The target was a TfoX family protein from Alphaproteobacteria.

Target sequence: MLEPLEGASIRRMFGGAGVFCHGVMIALIADERLYFKVDDGNRPDFEAEDCEQFTYSAKNGKRALMSYYTAPDFLYDEPEEMADWARKALDAALRANAQKTKSLKKKN

Starting nanobody, numbered sequentially along the chain: QVQLVESGGGLVQAGGSLRLSCAASGFTLSGDTGAWYRQAPGKEREWVAAISGYTGRTKYADSVKGRFTISRDNAKNTVYLQMNSLKPEDTAVYYCYVVTRYGYWGQGTQVTVSA

The two are predicted to dock like this:
């Protein structure tokens, strides 16, 4: 039950849930913790708040990292601020998707 | 028109200090996280410090912790980086960055630390 996610939908996934907006995953939920998509554009928000990076056990038995970081606890009581952080996570997800599309168009 | 302008760079001897300023115009800085990055010749750009727009908490890269202090003055719409005990390894172009939906960068200011 997450706060104001404009046009967002939730899909259950292995071990948790994914939060999608406009066809891209902008956040994930694991162990009742919300993690936002992060890239260089929004990373300083998470660094300044000492947010934890999501990790999971990969098929090869090793820990793997994803570019998702915990939402700071104060956001859960601040619906407008939570929405702002979610919009910035959407922007990070859209940049990643655009980079993926750009890579697929390269002929190398 | 949104703009970030860095100033305060220059040439300084090892052990010296510099204070970088990043003045914002075209928007109000008060709710936005500010950050400093740097890029030395032949090296990847690296994050240096951040100050949270919401909480005011600060965080530093290990390489500068204890020597650099990030701060901000909302009345002057400015983010600062106080750099003390400078080393030749701190020589780089320093860039201000502000986290918004658009992400704004300054033009960079050169810091050169001589042995």
């Amino acid at each position: 039950m997450l706060e104001p996610l404009e046009g967002a939908s939730i899909r259950r996934m292995f071990g948790g849930a994914g939060v999608f907006c406009h066809g891209v995953m902008i956040a994930l939920i694991a162990d009742e913790r919300l993690y936002f998509k992060v890239d260089d554009g929004n990373r300083p928000d998470f660094e300044a708040e000492d947010c934890e990076q999501f990790t999971y056990s990969a098929k090869n038995g090793k820990r793997a990292l994803m570019s998702y970081y915990t939402a700071p606890d104060f956001l859960y009581d601040e619906p407008e601020e939570m929405a702002d952080w979610a919009r910035k996570a959407l922007d990070a997800a859209l940049r990643a998707n655009a980079q993926k599309t750009k890579s697929l168009k390269k002929k190398n | 028109q949104v703009q970030l302008v860095e100033s305060g760079g220059g040439l300084v001897q090892a052990g010296g200090s510099l204070r970088l300023s990043c003045a914002a115009s075209g928007f109000t800085l008060s709710g936005d996280t500010g950050a400093w990055y740097r890029q030395a010749p032949g090296k990847e750009r690296e994050w240096v410090a951040a100050i949270s727009g919401y909480t005011g908490r600060t965080k530093y890269a290990d390489s500068v912790k204890g020597r650099f202090t990030i701060s901000r003055d909302n009345a002057k719409n400015t983010v600062y980086l106080q750099m003390n005990s400078l080393k030749p390894e701190d020589t780089a172009v320093y860039y201000c960055y502000v986290v918004t939906r658009y992400g704004y960068w300054g033009q960079g200011t050169q810091v050169t630390v001589s042995a």

All structures and binding outcomes here were predicted by a model, not measured.

## Mutant 1: Ile51Val/Thr55Ile

Per the model, Ile51Val/Thr55Ile probably lowered affinity sharply, leaving no reliable binding pose. In the nanobody's CDR2, Ile51 had only grazed target Ala48, while Thr55 had hydrogen-bonded to target Glu49 and rested against Phe74. Isoleucine lacks the hydroxyl for that bond, a plausible cost, though the two substitutions could not be separated.

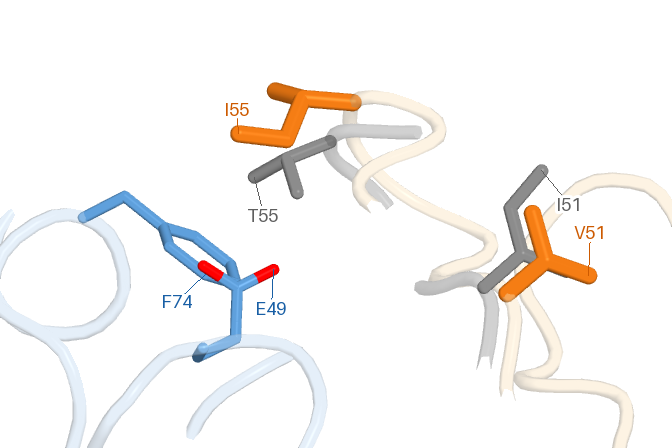
Ile51Val/Thr55Ile near target Glu49 and Phe74, with old side chains in gray, new ones in orange and target residues in blue. The close-ups each come from a single predicted structure, whose polar contacts are dashed; a bond that most other predictions lack is treated as absent in the text.

## Mutant 2: Tyr97Gly/Arg101Tyr

With Tyr97Gly/Arg101Tyr, predicted affinity fell far below the starting design's, and the model could not place the binder with confidence. In CDR3, Tyr97 had lain against target Gly41 and Pro44 and hydrogen-bonded to the Gly41 backbone. Arg101 had formed a salt bridge with target Asp91, despite touching the like-charged Arg87. Losing either the ring or the charge could have been responsible.

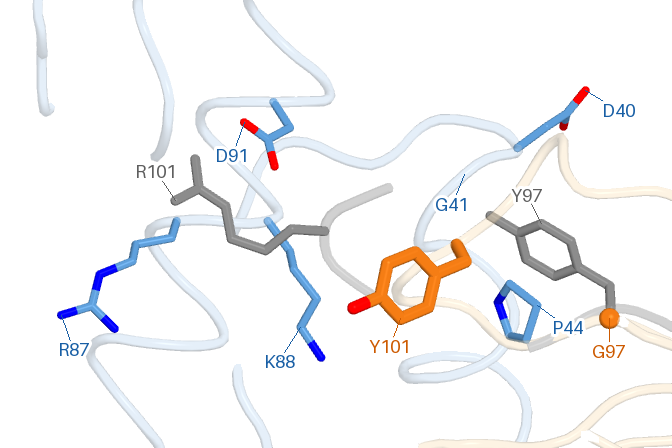
Tyr97Gly/Arg101Tyr laid onto the earlier pose, with target Gly41, Pro44, Arg87 and Asp91.

## Mutant 3: Val99Tyr/Arg101Asn

Put simply, Val99Tyr/Arg101Asn was expected to make the binder stick far less tightly, and no convincing complex emerged. Val99 in CDR3 had nestled against target Asn42, Pro44 and Asp45, where tyrosine may have been too bulky. Asparagine, short and neutral, could not replace the binder's Arg101 salt bridge.

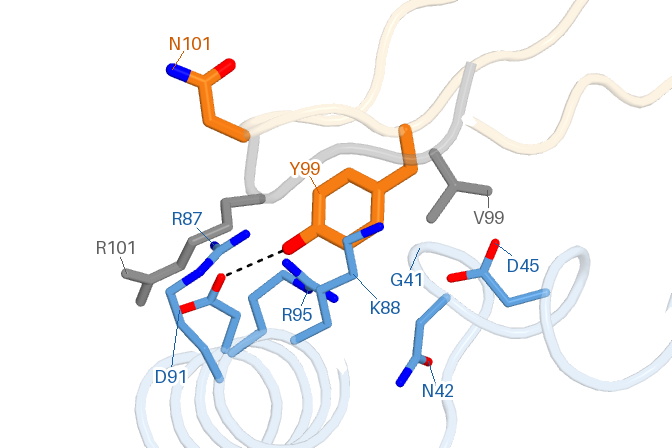
Val99Tyr/Arg101Asn near target Asn42, Asp45, Arg87 and Asp91.

## Mutant 4: Tyr102Glu

The model suggested that Tyr102Glu boosted affinity. Neither side chain at this CDR3 position touched the target consistently, so the contacts did not explain the gain. The mutant became the working design.

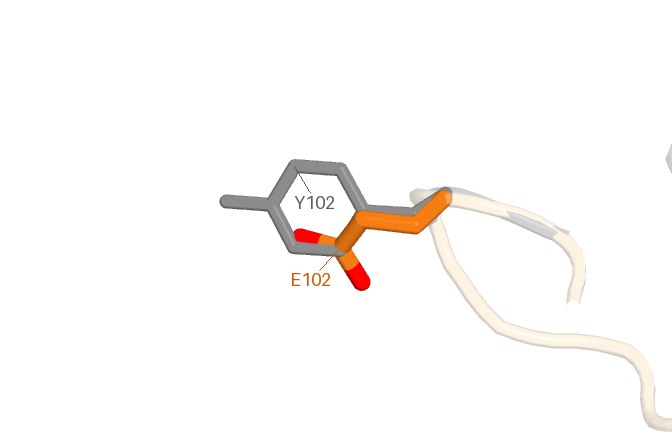
Tyr102Glu, with no target residue close enough to draw.

## Mutant 5: Ser52Tyr

For Ser52Tyr, computed affinity dropped steeply relative to the working design, and the pose became uncertain. Ser52 in CDR2 had sat against target Glu49 and hydrogen-bonded to it. Tyrosine also has a hydroxyl, but carries it beyond a large ring, probably too far out for such a close fit.

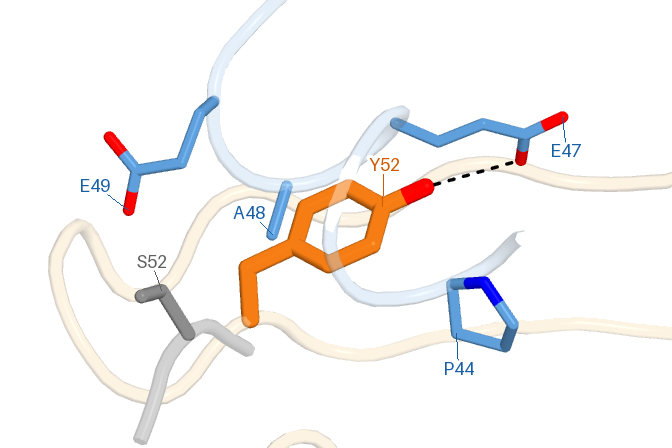
Ser52Tyr near target Pro44, Glu47, Ala48 and Glu49.

## Mutant 6: Leu29Ile

Leu29Ile left the binder sticking about as tightly as before in the prediction. This CDR1 position made no lasting target contact with either of these similar hydrophobic side chains. Leu29 stayed.

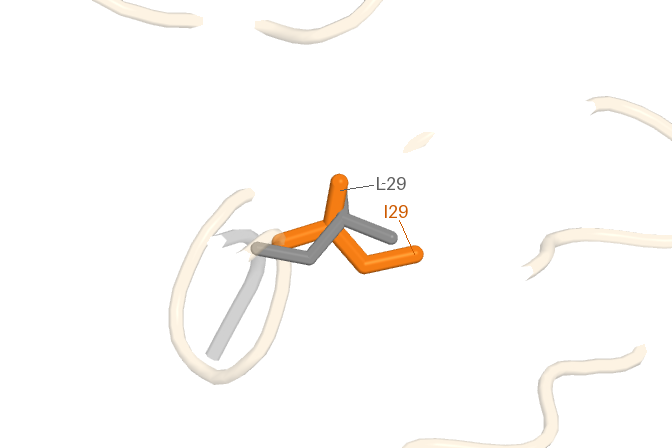
Leu29Ile, with no target residue within drawing range.

## Mutant 7: Thr28Ser

According to the model, Thr28Ser probably did little to affinity. Neither residue at this CDR1 position engaged the target steadily. Binder Ala50 lost a contact with target Pro44 at no evident cost, and the substitution was not kept.

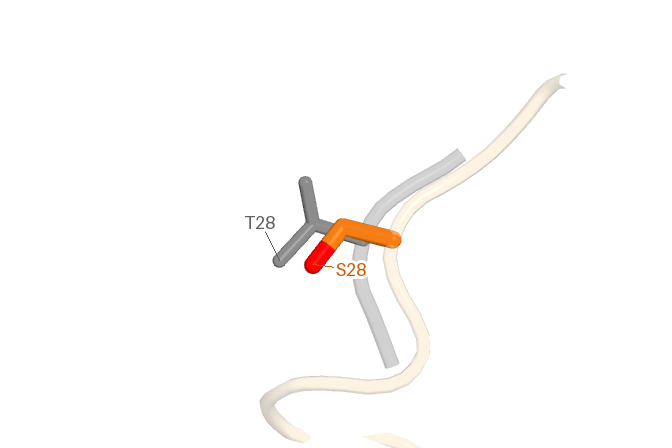
Thr28Ser, with no target residue near enough to show.

## Mutant 8: Asp32Asn/Tyr54Phe

The Asp32Asn/Tyr54Phe mutant showed higher predicted affinity than the working design. In CDR2, Phe54 kept tyrosine's contacts with target Phe74, Glu78 and Glu81 but gave up its hydrogen bond to Glu78. Binder Ala50 also slipped off target Pro44. Position 32 in CDR1 had no stable contact before or after, though removing a negative charge may have suited this largely acidic target surface. Neither substitution could claim the gain alone, and both joined Glu102 in the working design.

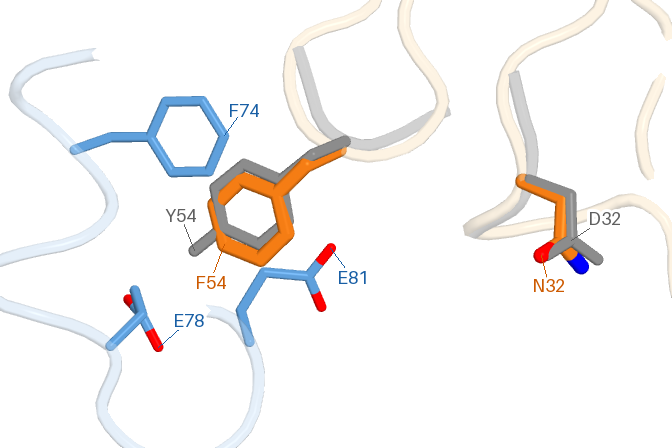
Asp32Asn/Tyr54Phe, with target Phe74, Glu78 and Glu81.

## Mutant 9: Tyr97Arg

Tyr97Arg was predicted to loosen the binder's grip greatly, with no dependable pose remaining. Tyrosine had offered a flat ring to target Gly41 and Pro44, plus a hydroxyl to the Gly41 backbone. Arginine can donate hydrogen bonds too, but its flexible, charged side chain was probably a poor replacement for the ring.

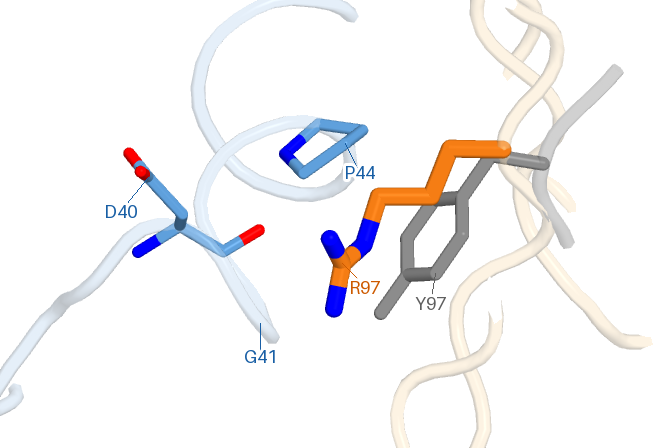
Tyr97Arg near target Asp40, Gly41 and Pro44.

## Mutant 10: Ile51Met

Per the model, Ile51Met probably left affinity about unchanged. Methionine brushed target Ala48 as lightly as isoleucine had, so this flexible hydrophobic residue seemed merely tolerated. The working design kept Ile51.

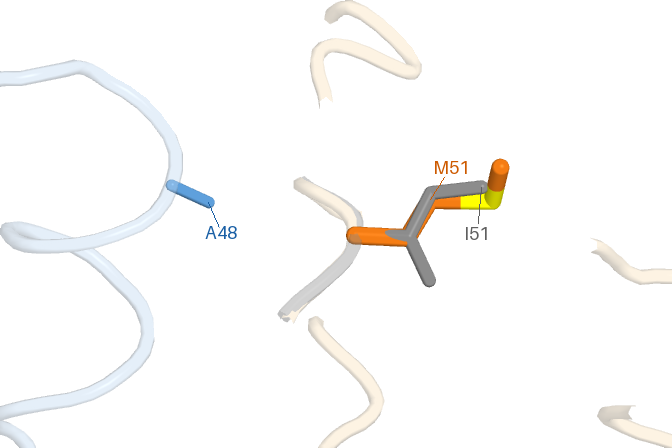
Ile51Met beside target Ala48.

## Mutant 11: Phe54Leu/Thr55Arg

With Phe54Leu/Thr55Arg, modelled affinity decreased relative to the working design. Leu54 still touched target Phe74 and Glu81 but no longer reached Glu78. Arg55 stayed against target Phe74 and traded threonine's hydrogen bond to Glu49 for a salt bridge, while binder Ala50 lost contact with target Ala48. Binder Arg57 already paired with Glu49, so a second positive charge may have added little.

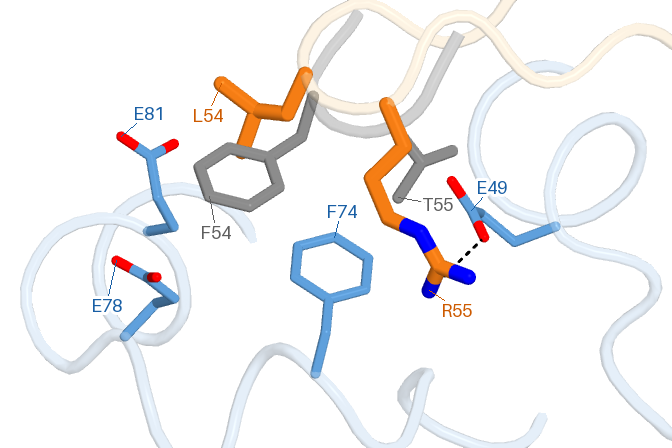
Phe54Leu/Thr55Arg with target Glu49, Phe74, Glu78 and Glu81.

## Mutant 12: Ile51Phe

In short, Ile51Phe was expected to make the binder hold on far less tightly. Phenylalanine still only skimmed target Ala48. Binder Arg57 gained a salt bridge to target Asp50, and binder Ser52 lost its packing against target Glu49. These shifts hardly explained so large a drop, though a rigid ring may have distorted CDR2 where methionine could adapt.

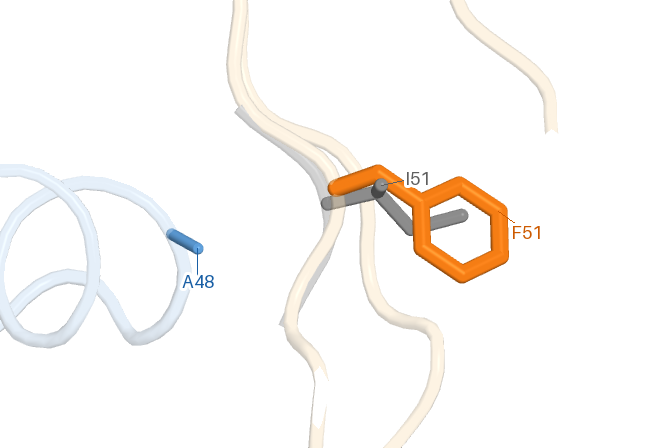
Ile51Phe beside target Ala48.

## Mutant 13: Phe54Val

The model indicated that Phe54Val lowered affinity. Like leucine, valine touched target Phe74 and Glu81 but fell short of Glu78, and binder Ser52 no longer nestled against target Glu49. This single substitution suggested that the patch favored the reach and breadth of an aromatic ring.

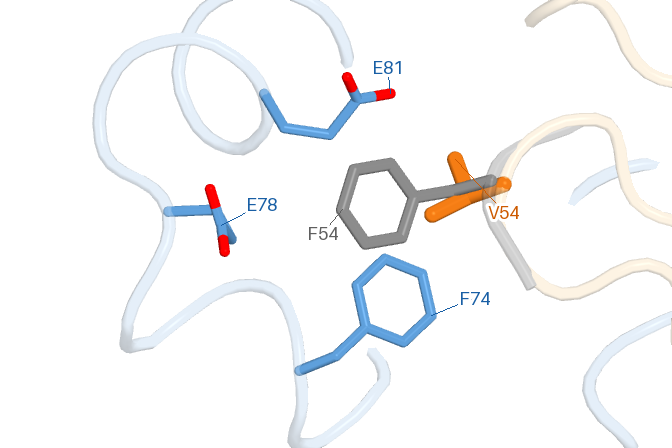
Phe54Val with target Phe74, Glu78 and Glu81.

## Mutant 14: Phe54Tyr/Glu102Asp

For Phe54Tyr/Glu102Asp, predicted affinity was below that of the working design. Tyr54 retained the ring contacts and restored the hydrogen bond to target Glu78, while Asp102, like glutamate, made no persistent contact. The contacts did not account for the decline. A hydroxyl must shed water to bond with a carboxylate, so the net benefit can be small, but either substitution could have been responsible.

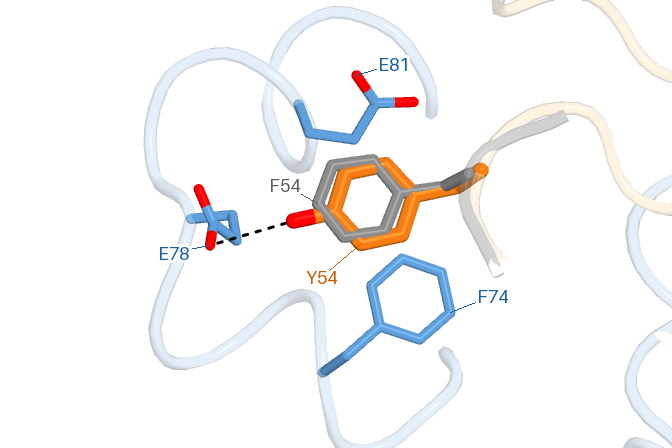
Phe54Tyr with target Phe74, Glu78 and Glu81.

## Mutant 15: Thr33Leu/Arg101Gln

Thr33Leu/Arg101Gln made the binder stick much more weakly in the prediction, and no trustworthy pose was found. Thr33 in CDR1 had touched target Pro44 and Asp45 and hydrogen-bonded to the latter, which leucine's side chain cannot do. Glutamine removed the charge that paired with target Asp91. As in the earlier Arg101 mutants, a second substitution obscured the arginine's own contribution.

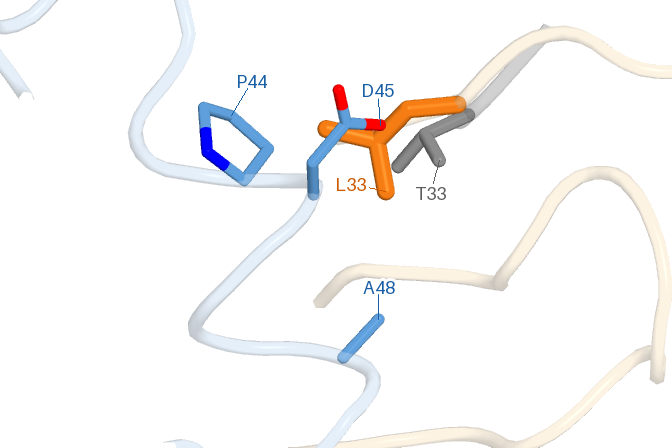
Thr33Leu laid onto the earlier pose, with target Pro44, Asp45 and Ala48.

## Mutant 16: Phe54Glu/Thr55Tyr

According to the model, Phe54Glu/Thr55Tyr probably cut affinity severely. Glu54 lost the ring's contacts and put a negative charge near target Glu81, where repulsion was likely. Tyr55 made no steady contact, and binder Ser52 also let go of target Glu49. Binder Ala50 shifted from target Ala48 to Pro44, and framework Tyr37 gained packing and a backbone hydrogen bond at target Asp40, apparently too little to compensate.

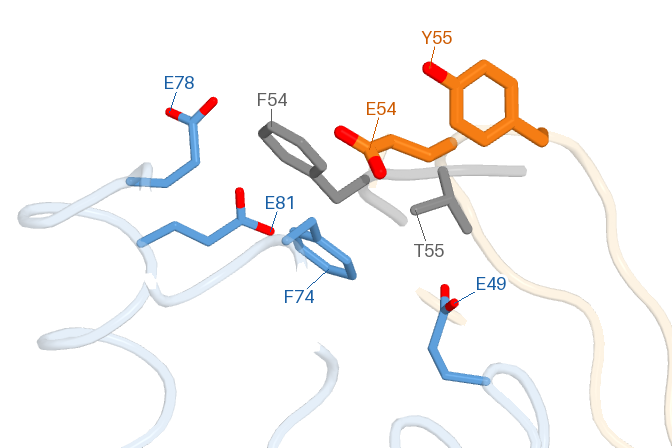
Phe54Glu/Thr55Tyr with target Glu49, Phe74, Glu78 and Glu81.

## Mutant 17: Ala35Ile/Arg57Val

With Ala35Ile/Arg57Val, computed affinity sank far below the working design's, and the binder's placement was uncertain. Ala35 in CDR1 had sat against target Pro44, perhaps with no room for isoleucine. Arg57 in CDR2 had lain along target Glu49 and formed a salt bridge that valine could not make. Either change might have sufficed.

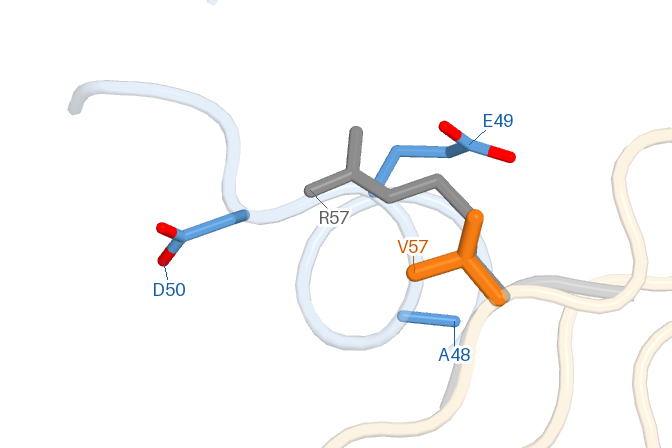
Arg57Val laid onto the earlier pose, with target Ala48, Glu49 and Asp50.

## Mutant 18: Phe54Tyr/Val99Ser

Put simply, Phe54Tyr/Val99Ser was predicted to make the binder stick far less tightly. Tyr54 again hydrogen-bonded to target Glu78. Ser99 exchanged valine's packing against target Pro44 and Asp45 for hydrogen bonds to Asp45, Lys88 and the Gly41 backbone. The other Phe54Tyr mutant had declined less, hinting that these bonds were a poor trade for a snug nonpolar fit, although Val99Ser was not tested alone.

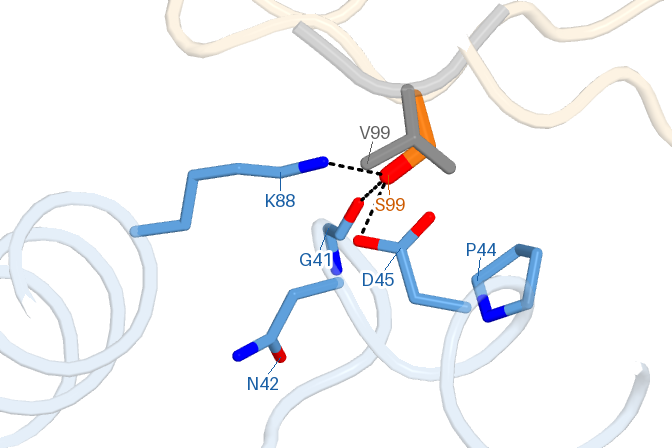
Val99Ser with target Gly41, Pro44, Asp45 and Lys88.

## Mutant 19: Ile51Val/Tyr97Leu

Per the model, Ile51Val/Tyr97Leu probably lowered affinity. Val51 still grazed target Ala48, and Leu97 still touched target Gly41 and Pro44 but lost the backbone hydrogen bond. Framework Tyr37 and Arg45 picked up contacts with target Asp40, while binder Ala50, Ser52 and Phe54 lost packing against target Ala48, Glu49 and Glu78, respectively. Leucine may have preserved part of tyrosine's role, but the decline could not be assigned to one substitution.

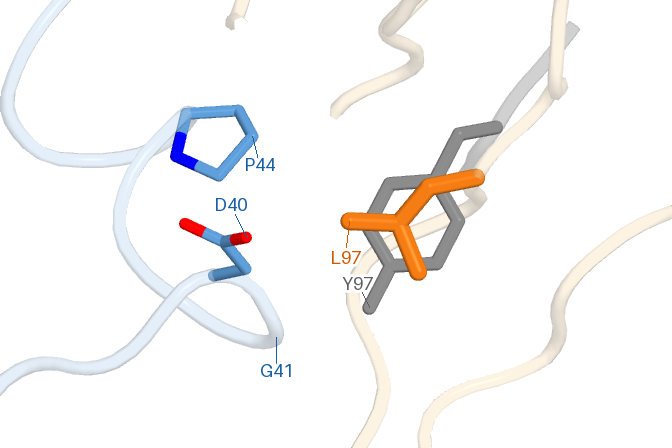
Tyr97Leu near target Asp40, Gly41 and Pro44.

## What the target wants

The best design was mutant 8, carrying Asp32Asn/Tyr54Phe/Tyr102Glu. Its predicted binding was far better than the starting nanobody's, with moderate confidence in the modelled interface.

Final sequence: QVQLVESGGGLVQAGGSLRLSCAASGFTLSGNTGAWYRQAPGKEREWVAAISGFTGRTKYADSVKGRFTISRDNAKNTVYLQMNSLKPEDTAVYYCYVVTREGYWGQGTQVTVSA

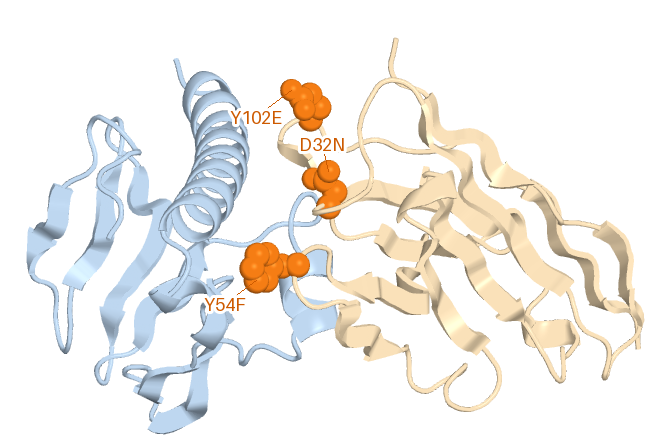
The final complex, with the target in pale blue, the binder in pale orange and the side chains that differ from the start as orange spheres.

The predictions favored a close fit around the target's helical Pro44 and Asp45. The binder supplied small side chains at Ala35 and Val99, a hydroxyl at Thr33 for Asp45, and rings at Tyr37 and Tyr97, the latter also bonding to the backbone of the target's Gly41 loop.

Target Glu49 was best served by short hydrogen-bond donors at binder positions 52 and 55 and a positive charge at 57. Binder Lys59 and Arg101 paired with target Asp50 and Asp91, and Trp47 covered target Glu47. The patch of target Phe74, Glu78 and Glu81 favored an aromatic ring at binder position 54. Asn32 and Glu102 belonged to the favored combination without any steady contact. Many of these preferences rested on paired substitutions, and Tyr37, Trp47 and Lys59 were never varied.

The predictions argued most directly against a bulky ring at binder position 51 or 52, valine at 54 and arginine at 97. More tentatively, they disfavored an acid at 54, removing the positive charge at 57 or 101, and trading close packing for extra hydrogen bonds.